The target is the alpha subunit of transcription initiation factor IIE from Halostagnicola.

Target sequence: MSTASHDRAVPEQAFSGVSELESSKAKLVYLALLVTEEATTTELQRMLDLPKLTLLPILTSLVHQDLAQCTEDGYACQ

Starting binder sequence: MSSRREDRKGESKSITDLLWQALRDIIEDILRADDGGDDDEDVEKIVRKVIKIFRFLARRRGGKKFSDDEDREDDRDFDDRDK

Predicted complex (target, then binder):
């Protein structure tokens, strides 16, 4: 096992998904989900310094685009 | 003239590559937006958020200590304090 660093492979869909998002904040939220793999809204707020009123619409949009999915406590990357 | 950008190899890239691509796309998007004298604070906020994501990624790999940048925060003013 080479270096078990954060060098995980991601699907090509993640690259096109980031490019297709029209908002820089949406790109940031998606990246945060990819890095965490799954996070609560509170964790995303803390990490990104974005208010919940800003995060929720972005997360909903990500789910509608099949880039993320709702989980029991938060959101996970697809 | 060819605006053909060569596709990089590798169908399965790392999350680090994705972070760099996203940062570049965000910066280009900001530069392309109207710069009608907006406060540049939106750019700073976005860059700060990207840096936080990088820091989270570095911590995620098990909290391994790979750098000791704790002693660099303010080593300039201390040399001038006796003046």
């Amino acid at each position: 096992m080479s270096t078990a660093s954060h060098d995980r492979a991601v699907p090509e869909q993640a690259f096109s998904g980031v490019s297709e998002l029209e908002s820089s904040k949406a790109k940031l939220v998606y990246l945060a989900l990819l890095v965490t793999e799954e996070a609560t809204t509170t964790e995303l707020q803390r990490m990104l310094d974005l208010p919940k009123l800003t995060l929720l619409p972005i997360l909903t949009s990500l789910v509608h685009q099949d880039l993320a999915q709702c989980t029991e406590d938060g959101y996970a990357c697809q | 003239m060819s605006s053909r950008r060569e596709d990089r190899k590798g169908e399965s890239k790392s999350i680090t590559d994705l972070l760099w691509q996203a940062l570049r796309d965000i910066i280009e998007d900001i530069l392309r937006a109207d710069d009608g004298g907006d406060d540049d604070e939106d750019v700073e906020k976005i860059v700060r958020k990207v840096i936080k994501i990088f820091r989270f990624l570095a911590r995620r790999r098990g909290g391994k200590k790979f750098s000791d940048d704790e002693d660099r925060e303010d080593d300039r003013d201390f040399d001038d304090r006796d003046k």

Every structure and outcome described here is computed, and none is measured.

The first mutant changes the binder's leucine 18 to arginine, alanine 33 to leucine and isoleucine 53 to leucine, and it ranks far lower than the starting design. Originally, Leu18 lies against the target's Ala14, Phe15, Val18, Leu31 and Leu34, and Ile53 against its Val35 and Leu48. The mutant has no reliably modelled binding mode, so its contacts cannot explain the decline.

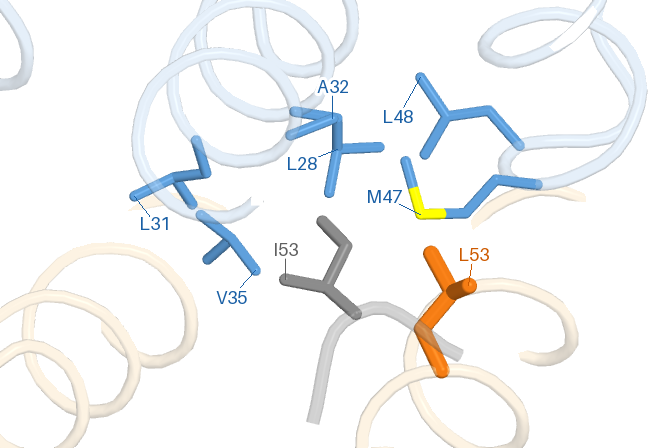
Isoleucine 53 to leucine, laid onto the earlier pose near target Leu31, Val35 and Leu48, with the old side chain gray, the new one orange and target residues blue. Throughout, dashed lines are the polar contacts of just the one model drawn; the text counts only contacts that most of the models share.

Combining leucine 18 to arginine, lysine 45 to tyrosine and isoleucine 53 to leucine improves the modelled interface, and this mutant becomes the parent sequence. Lys45, in the binder's second helix, had no stable contact, whereas Tyr45 packs against the target's Leu28, Leu48 and Leu50 and hydrogen-bonds to the Leu48 backbone. The binder shifts, leaving Arg18 on target Leu34 and Leu53 on target Leu31 and Ala32, and giving up backbone hydrogen bonds to the target's N-terminal segment. An aromatic ring suits the leucine cluster, although no mutant tests it alone.

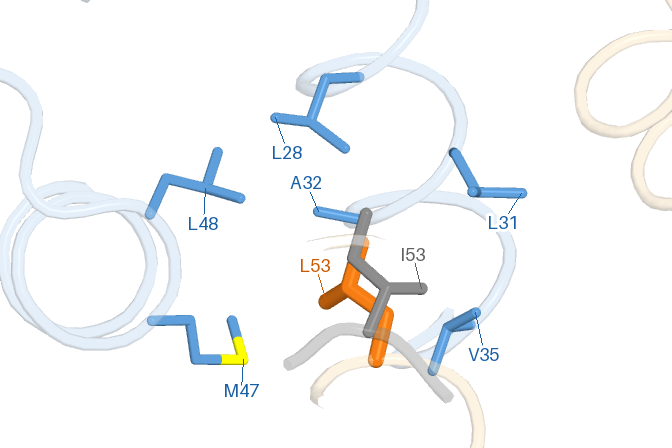
Isoleucine 53 to leucine, near target Leu28, Leu31 and Ala32.

Swapping aspartate 25 to serine leaves predicted affinity about the same. Both side chains touch the target's Lys27, and the hydrogen bond that serine adds brings no evident advantage.

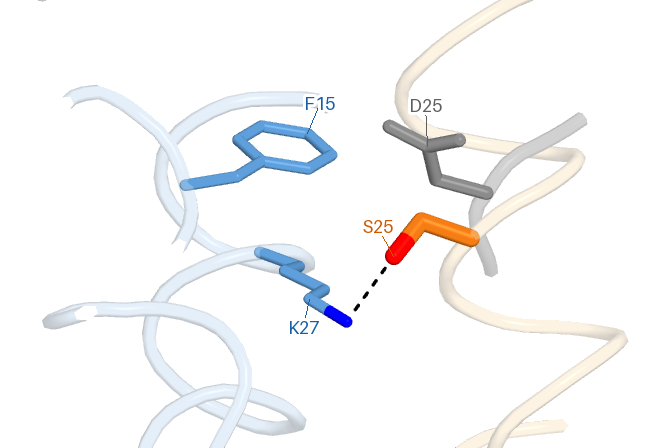
Aspartate 25 to serine, with target Phe15 and Lys27.

A mutant with isoleucine 15 to arginine, leucine 19 to isoleucine and arginine 72 to proline ranks level with the parent sequence. Arg15 turns a packing contact with target Glu37 into a salt bridge and reaches Leu34, while Ile19 keeps leucine's contacts with target Leu31, Leu34 and Val35. Binder position 72 stays out of the interface.

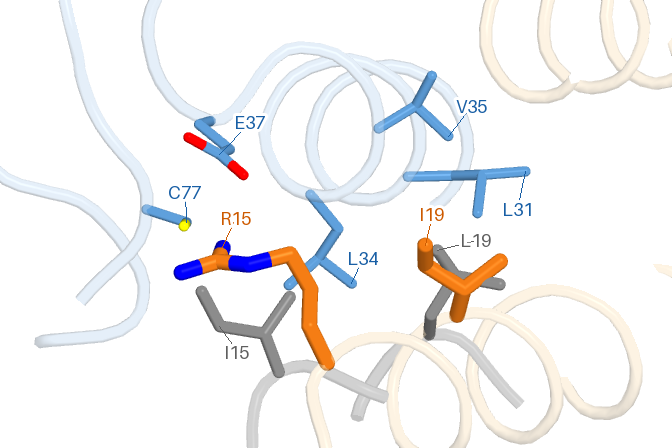
Leucine 19 to isoleucine and isoleucine 15 to arginine, near target Leu31, Leu34, Val35 and Glu37.

The calculation is indifferent to arginine 60 to lysine. Arginine hydrogen-bonds to the target backbone at Thr36, and lysine at both Val35 and Thr36. Either positive side chain can presumably serve the exposed carbonyls at the end of this target helix.

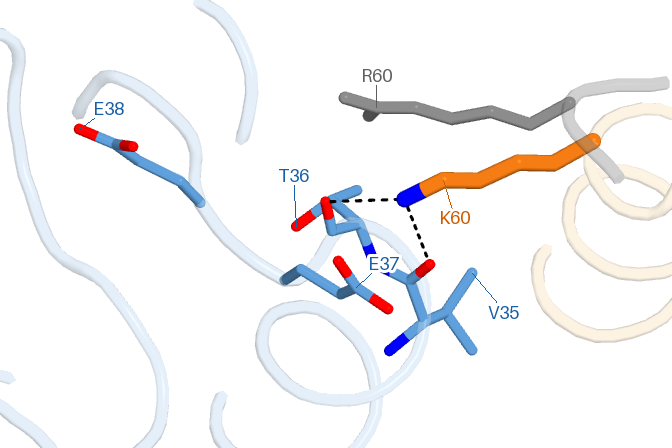
Arginine 60 to lysine, near target Val35, Thr36 and Glu37.

With isoleucine 26 to alanine, predicted affinity decreases sharply. Ile26, in the binder's first helix, rests on the target's Lys27 and Leu31, whereas alanine only grazes Lys27. This single swap suggests that the site needs nonpolar bulk that a methyl group cannot supply.

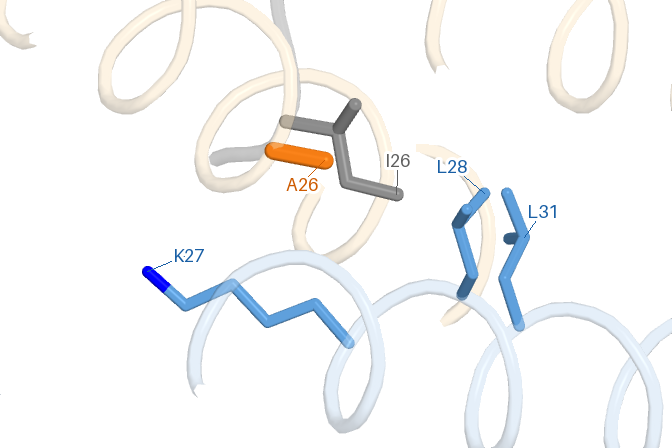
Isoleucine 26 to alanine, with target Lys27, Leu28 and Leu31.

Changing leucine 57 to phenylalanine has no clear effect on the ranking. Each residue covers the target's Val35, and the larger ring finds no additional partner.

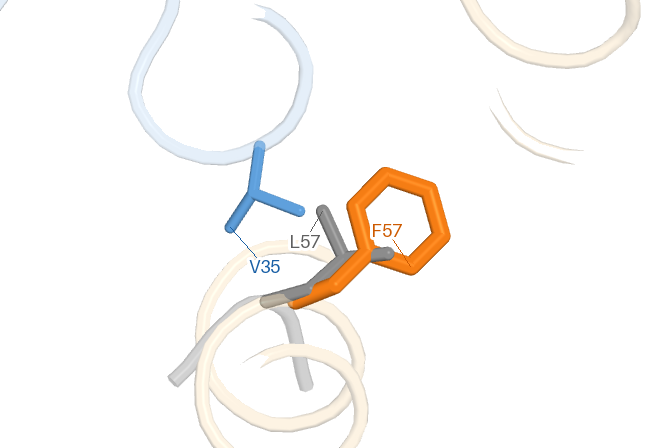
Leucine 57 to phenylalanine, beside target Val35.

Aspartate 7 to glutamate, together with lysine 52 to methionine, also ranks about even with the parent sequence. Binder position 7 makes no lasting contact, and methionine takes over lysine's packing on target Met47. The binder's Lys49 gains a hydrogen bond to the Met47 backbone, without a net benefit.

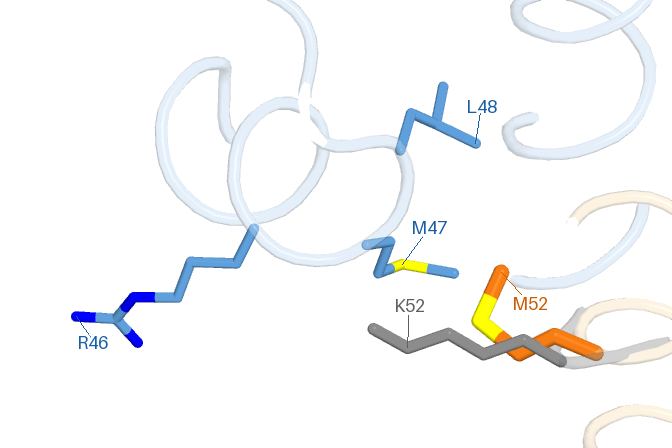
Lysine 52 to methionine, near target Arg46, Met47 and Leu48.

The pairing of leucine 53 to phenylalanine and leucine 57 to valine is disfavored by the calculation. Phe53 extends beyond the target's Leu31 and Ala32 to Leu28, Met47 and Leu48, but the shorter Val57 hardly reaches target Val35. The binder's Asp29 also loses its hydrogen bond to target Ser24. Crowding at position 53, weaker packing at 57, or both could be responsible.

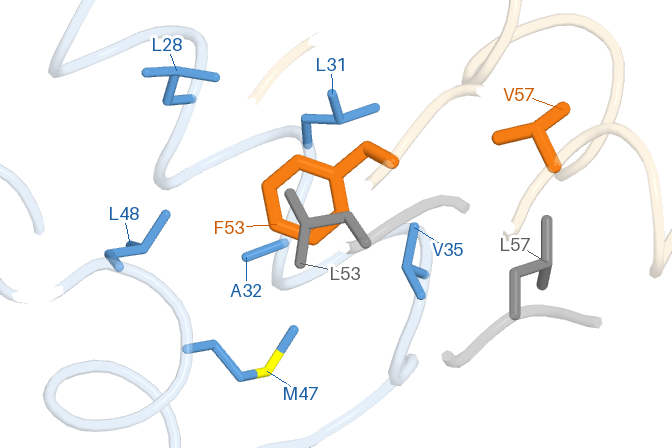
Leucine 53 to phenylalanine and leucine 57 to valine, near target Leu31, Ala32, Val35 and Met47.

Predicted affinity holds steady with glutamate 28 to arginine and alanine 33 to leucine. Neither original residue engages the target. Arg28 remains unengaged, and Leu33 merely brushes the target's Glu20 and Ser24.

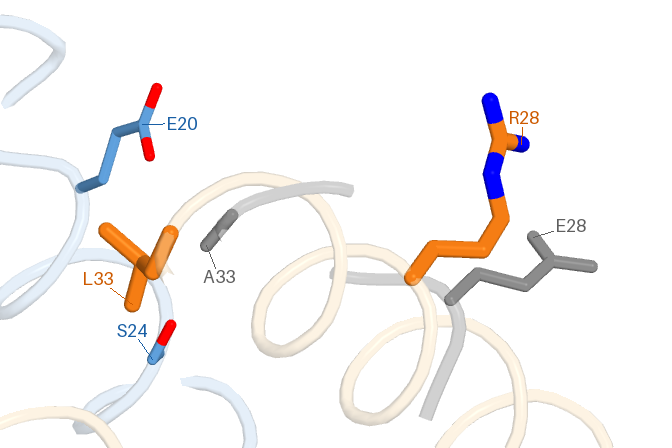
Alanine 33 to leucine and glutamate 28 to arginine, with target Glu20 and Ser24.

When the binder's leucine 19 is changed to serine, the modelled interface deteriorates. Leucine packs on the target's Leu31, Leu34 and Val35, which the small, polar serine scarcely contacts. Since isoleucine is tolerated here, the requirement appears to be a sizeable hydrophobic side chain.

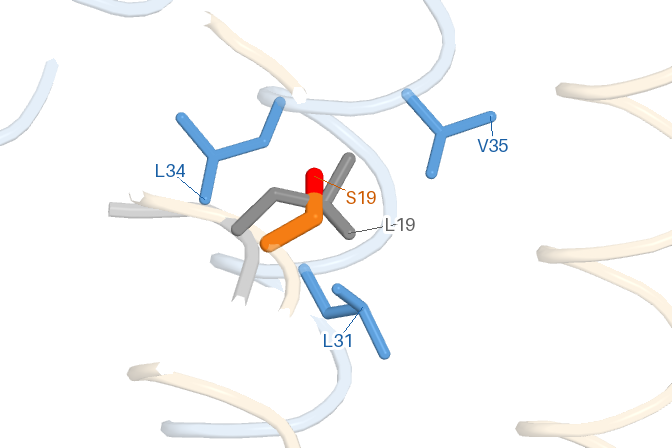
Leucine 19 to serine, facing target Leu31, Leu34 and Val35.

On its own, alanine 33 to leucine makes no appreciable difference to the ranking. The leucine again only skims target Glu20 and Ser24. It is therefore harmless in this parent sequence, and the first mutant's decline cannot simply be assigned to it.

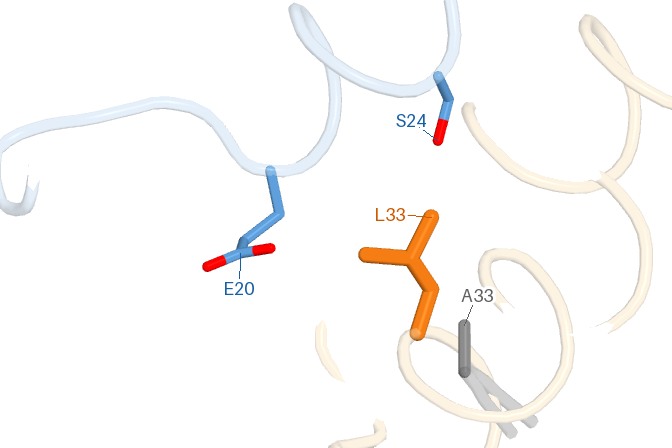
Alanine 33 to leucine, near target Glu20 and Ser24.

Leucine 19 to isoleucine with glutamate 44 to glutamine is neither favored nor disfavored. Ile19 again preserves the packing on target Leu31, Leu34 and Val35, and binder position 44 has no stable partner before or after.

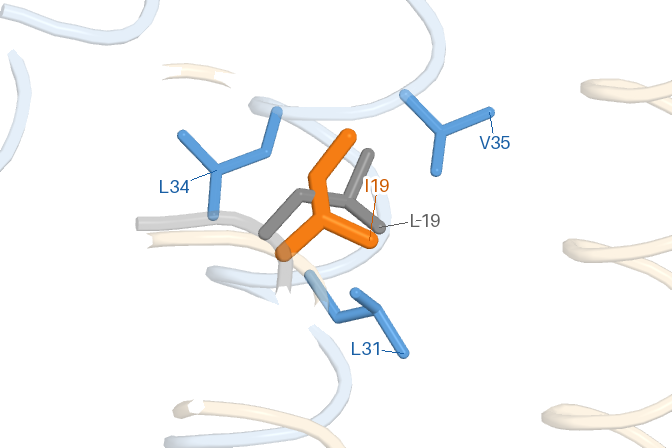
Leucine 19 to isoleucine, facing target Leu31, Leu34 and Val35.

A mutant carrying aspartate 39 to proline, phenylalanine 56 to leucine and arginine 72 to proline leaves the ranking essentially unchanged. Both prolines fall in binder loops that make no steady target contact at those positions. Leu56 retains phenylalanine's contact with target Val35 but not Thr36, so the ring seems dispensable.

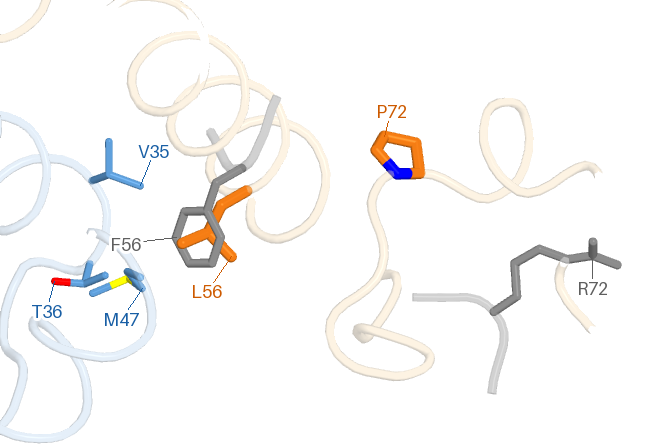
Phenylalanine 56 to leucine and arginine 72 to proline, with target Val35, Thr36 and Met47 and the old binder laid onto the new pose.

Predicted affinity increases with glycine 36 to arginine and aspartate 38 to alanine, and this mutant is the new parent sequence. Neither position previously held a contact. Arg36, at the end of the binder's first helix, now forms a salt bridge with target Glu20 and touches Ala14, while Ala38 in the adjoining loop packs on target Leu21. Charge pairing and a nonpolar neighbor for the leucine could both contribute, and their effects are not separated.

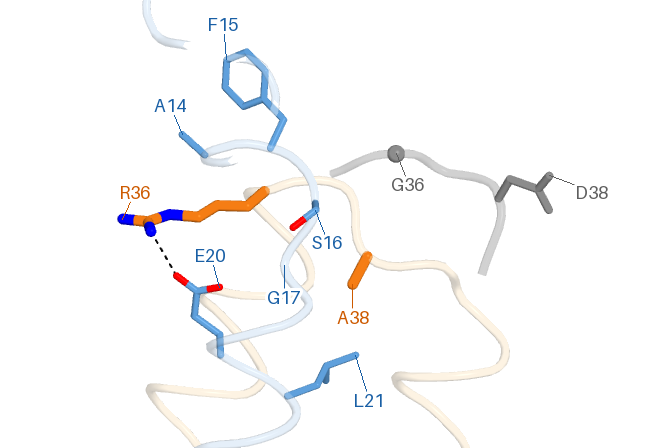
Glycine 36 to arginine and aspartate 38 to alanine, near target Ala14, Glu20 and Leu21, with the old binder laid onto the new pose.

The mutant with isoleucine 30 to aspartate, arginine 60 to glutamate and arginine 76 to histidine ranks far lower, and no dependable complex is modelled. In the parent sequence, Ile30 lightly touches target Ser24, Arg60 bonds to the target's Val35 backbone, and Arg76 has no partner. Glutamate cannot donate that hydrogen bond, and aspartate might disturb the binder's own helix packing, but neither cause is established.

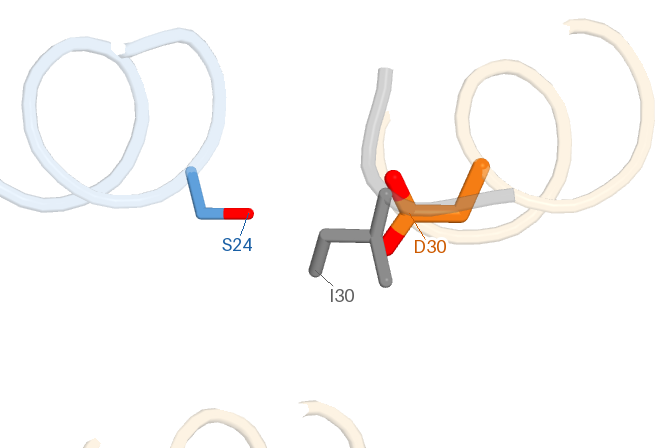
Isoleucine 30 to aspartate, beside target Ser24.

The modelled interface deteriorates with aspartate 29 to glutamate, arginine 32 to asparagine and arginine 72 to lysine. Glu29 keeps aspartate's salt bridge to target Lys27 and hydrogen bond to Ser23, and adds bonding to Ser24. However, Asn32 loses arginine's contact with target Glu20, while position 72 remains uninvolved. Removing a positive charge beside Glu20 may be the cost, although the longer Glu29 could also fit less well.

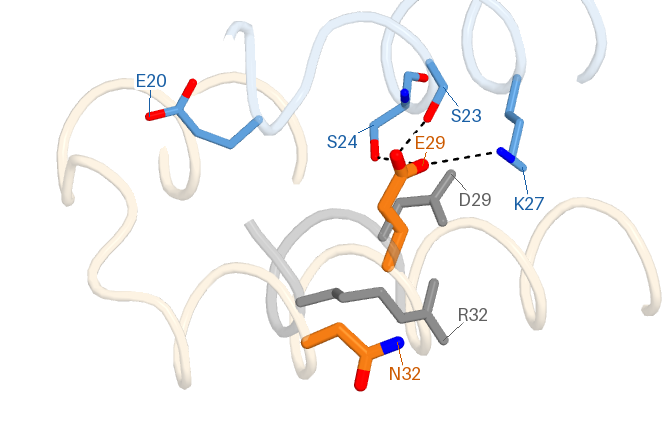
Aspartate 29 to glutamate and arginine 32 to asparagine, with target Glu20, Ser23, Ser24 and Lys27.

Lysine 52 to methionine, now made alone, is favored by the calculation and is carried forward. Lys52 lies against the target's Met47, Leu48 and Asp49, whereas methionine touches only Met47. The binder's Tyr45 gains packing on target Leu48, its Val50 reaches target Leu31, and its Lys49 bonds to the Met47 backbone. Methionine may let these neighbors settle more closely, but the swap was neutral alongside Glu7 in the earlier parent sequence, so the benefit appears to depend on context.

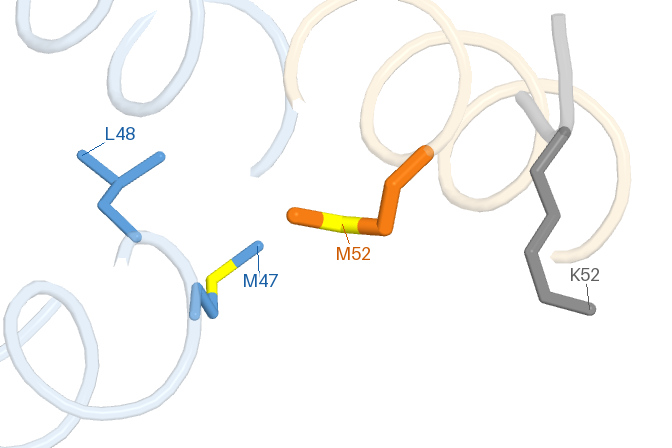
Lysine 52 to methionine, near target Met47 and Leu48, with the old binder laid onto the new pose.

This mutant is the best design overall, ranking far higher than the start with a confidently predicted interface. It carries Arg18, Arg36, Ala38, Tyr45, Met52 and Leu53.

Final binder sequence: MSSRREDRKGESKSITDRLWQALRDIIEDILRADDRGADDEDVEYIVRKVIMLFRFLARRRGGKKFSDDEDREDDRDFDDRDK

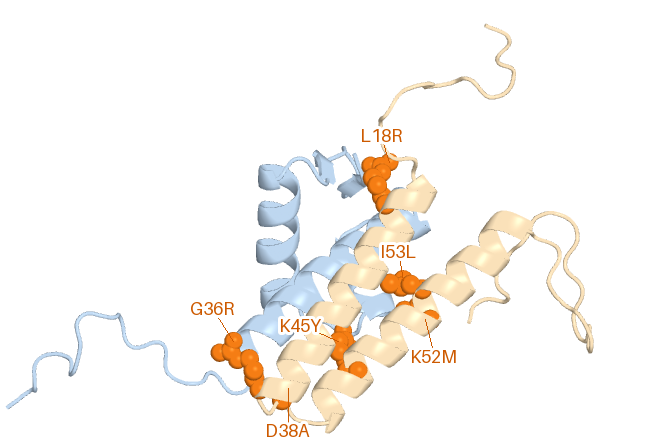
The final complex, with the target pale blue, the binder pale orange and side chains that differ from the start as orange spheres.

The predictions favor two binder helices that cover the target's nonpolar surface from Leu28 to Val35 and around Met47 and Leu48. The clearest needs are isoleucine-like bulk at binder position 26 and leucine or isoleucine at 19. The favored design also places tyrosine at 45, methionine at 52 and leucine at 53, with leucine or phenylalanine tolerated at 56 and 57. Around this core, the calculation favors binder Arg32 and Arg36 near target Glu20, Ala38 against target Leu21, Asp29 by target Lys27, and arginine or lysine at 60, although most of these were tested only in combination. It disfavors alanine at 26, serine at 19, Phe53 paired with Val57, and the combinations that introduce acids at 30 and 60 or remove Arg32. Extra contacts alone do not reliably raise predicted affinity.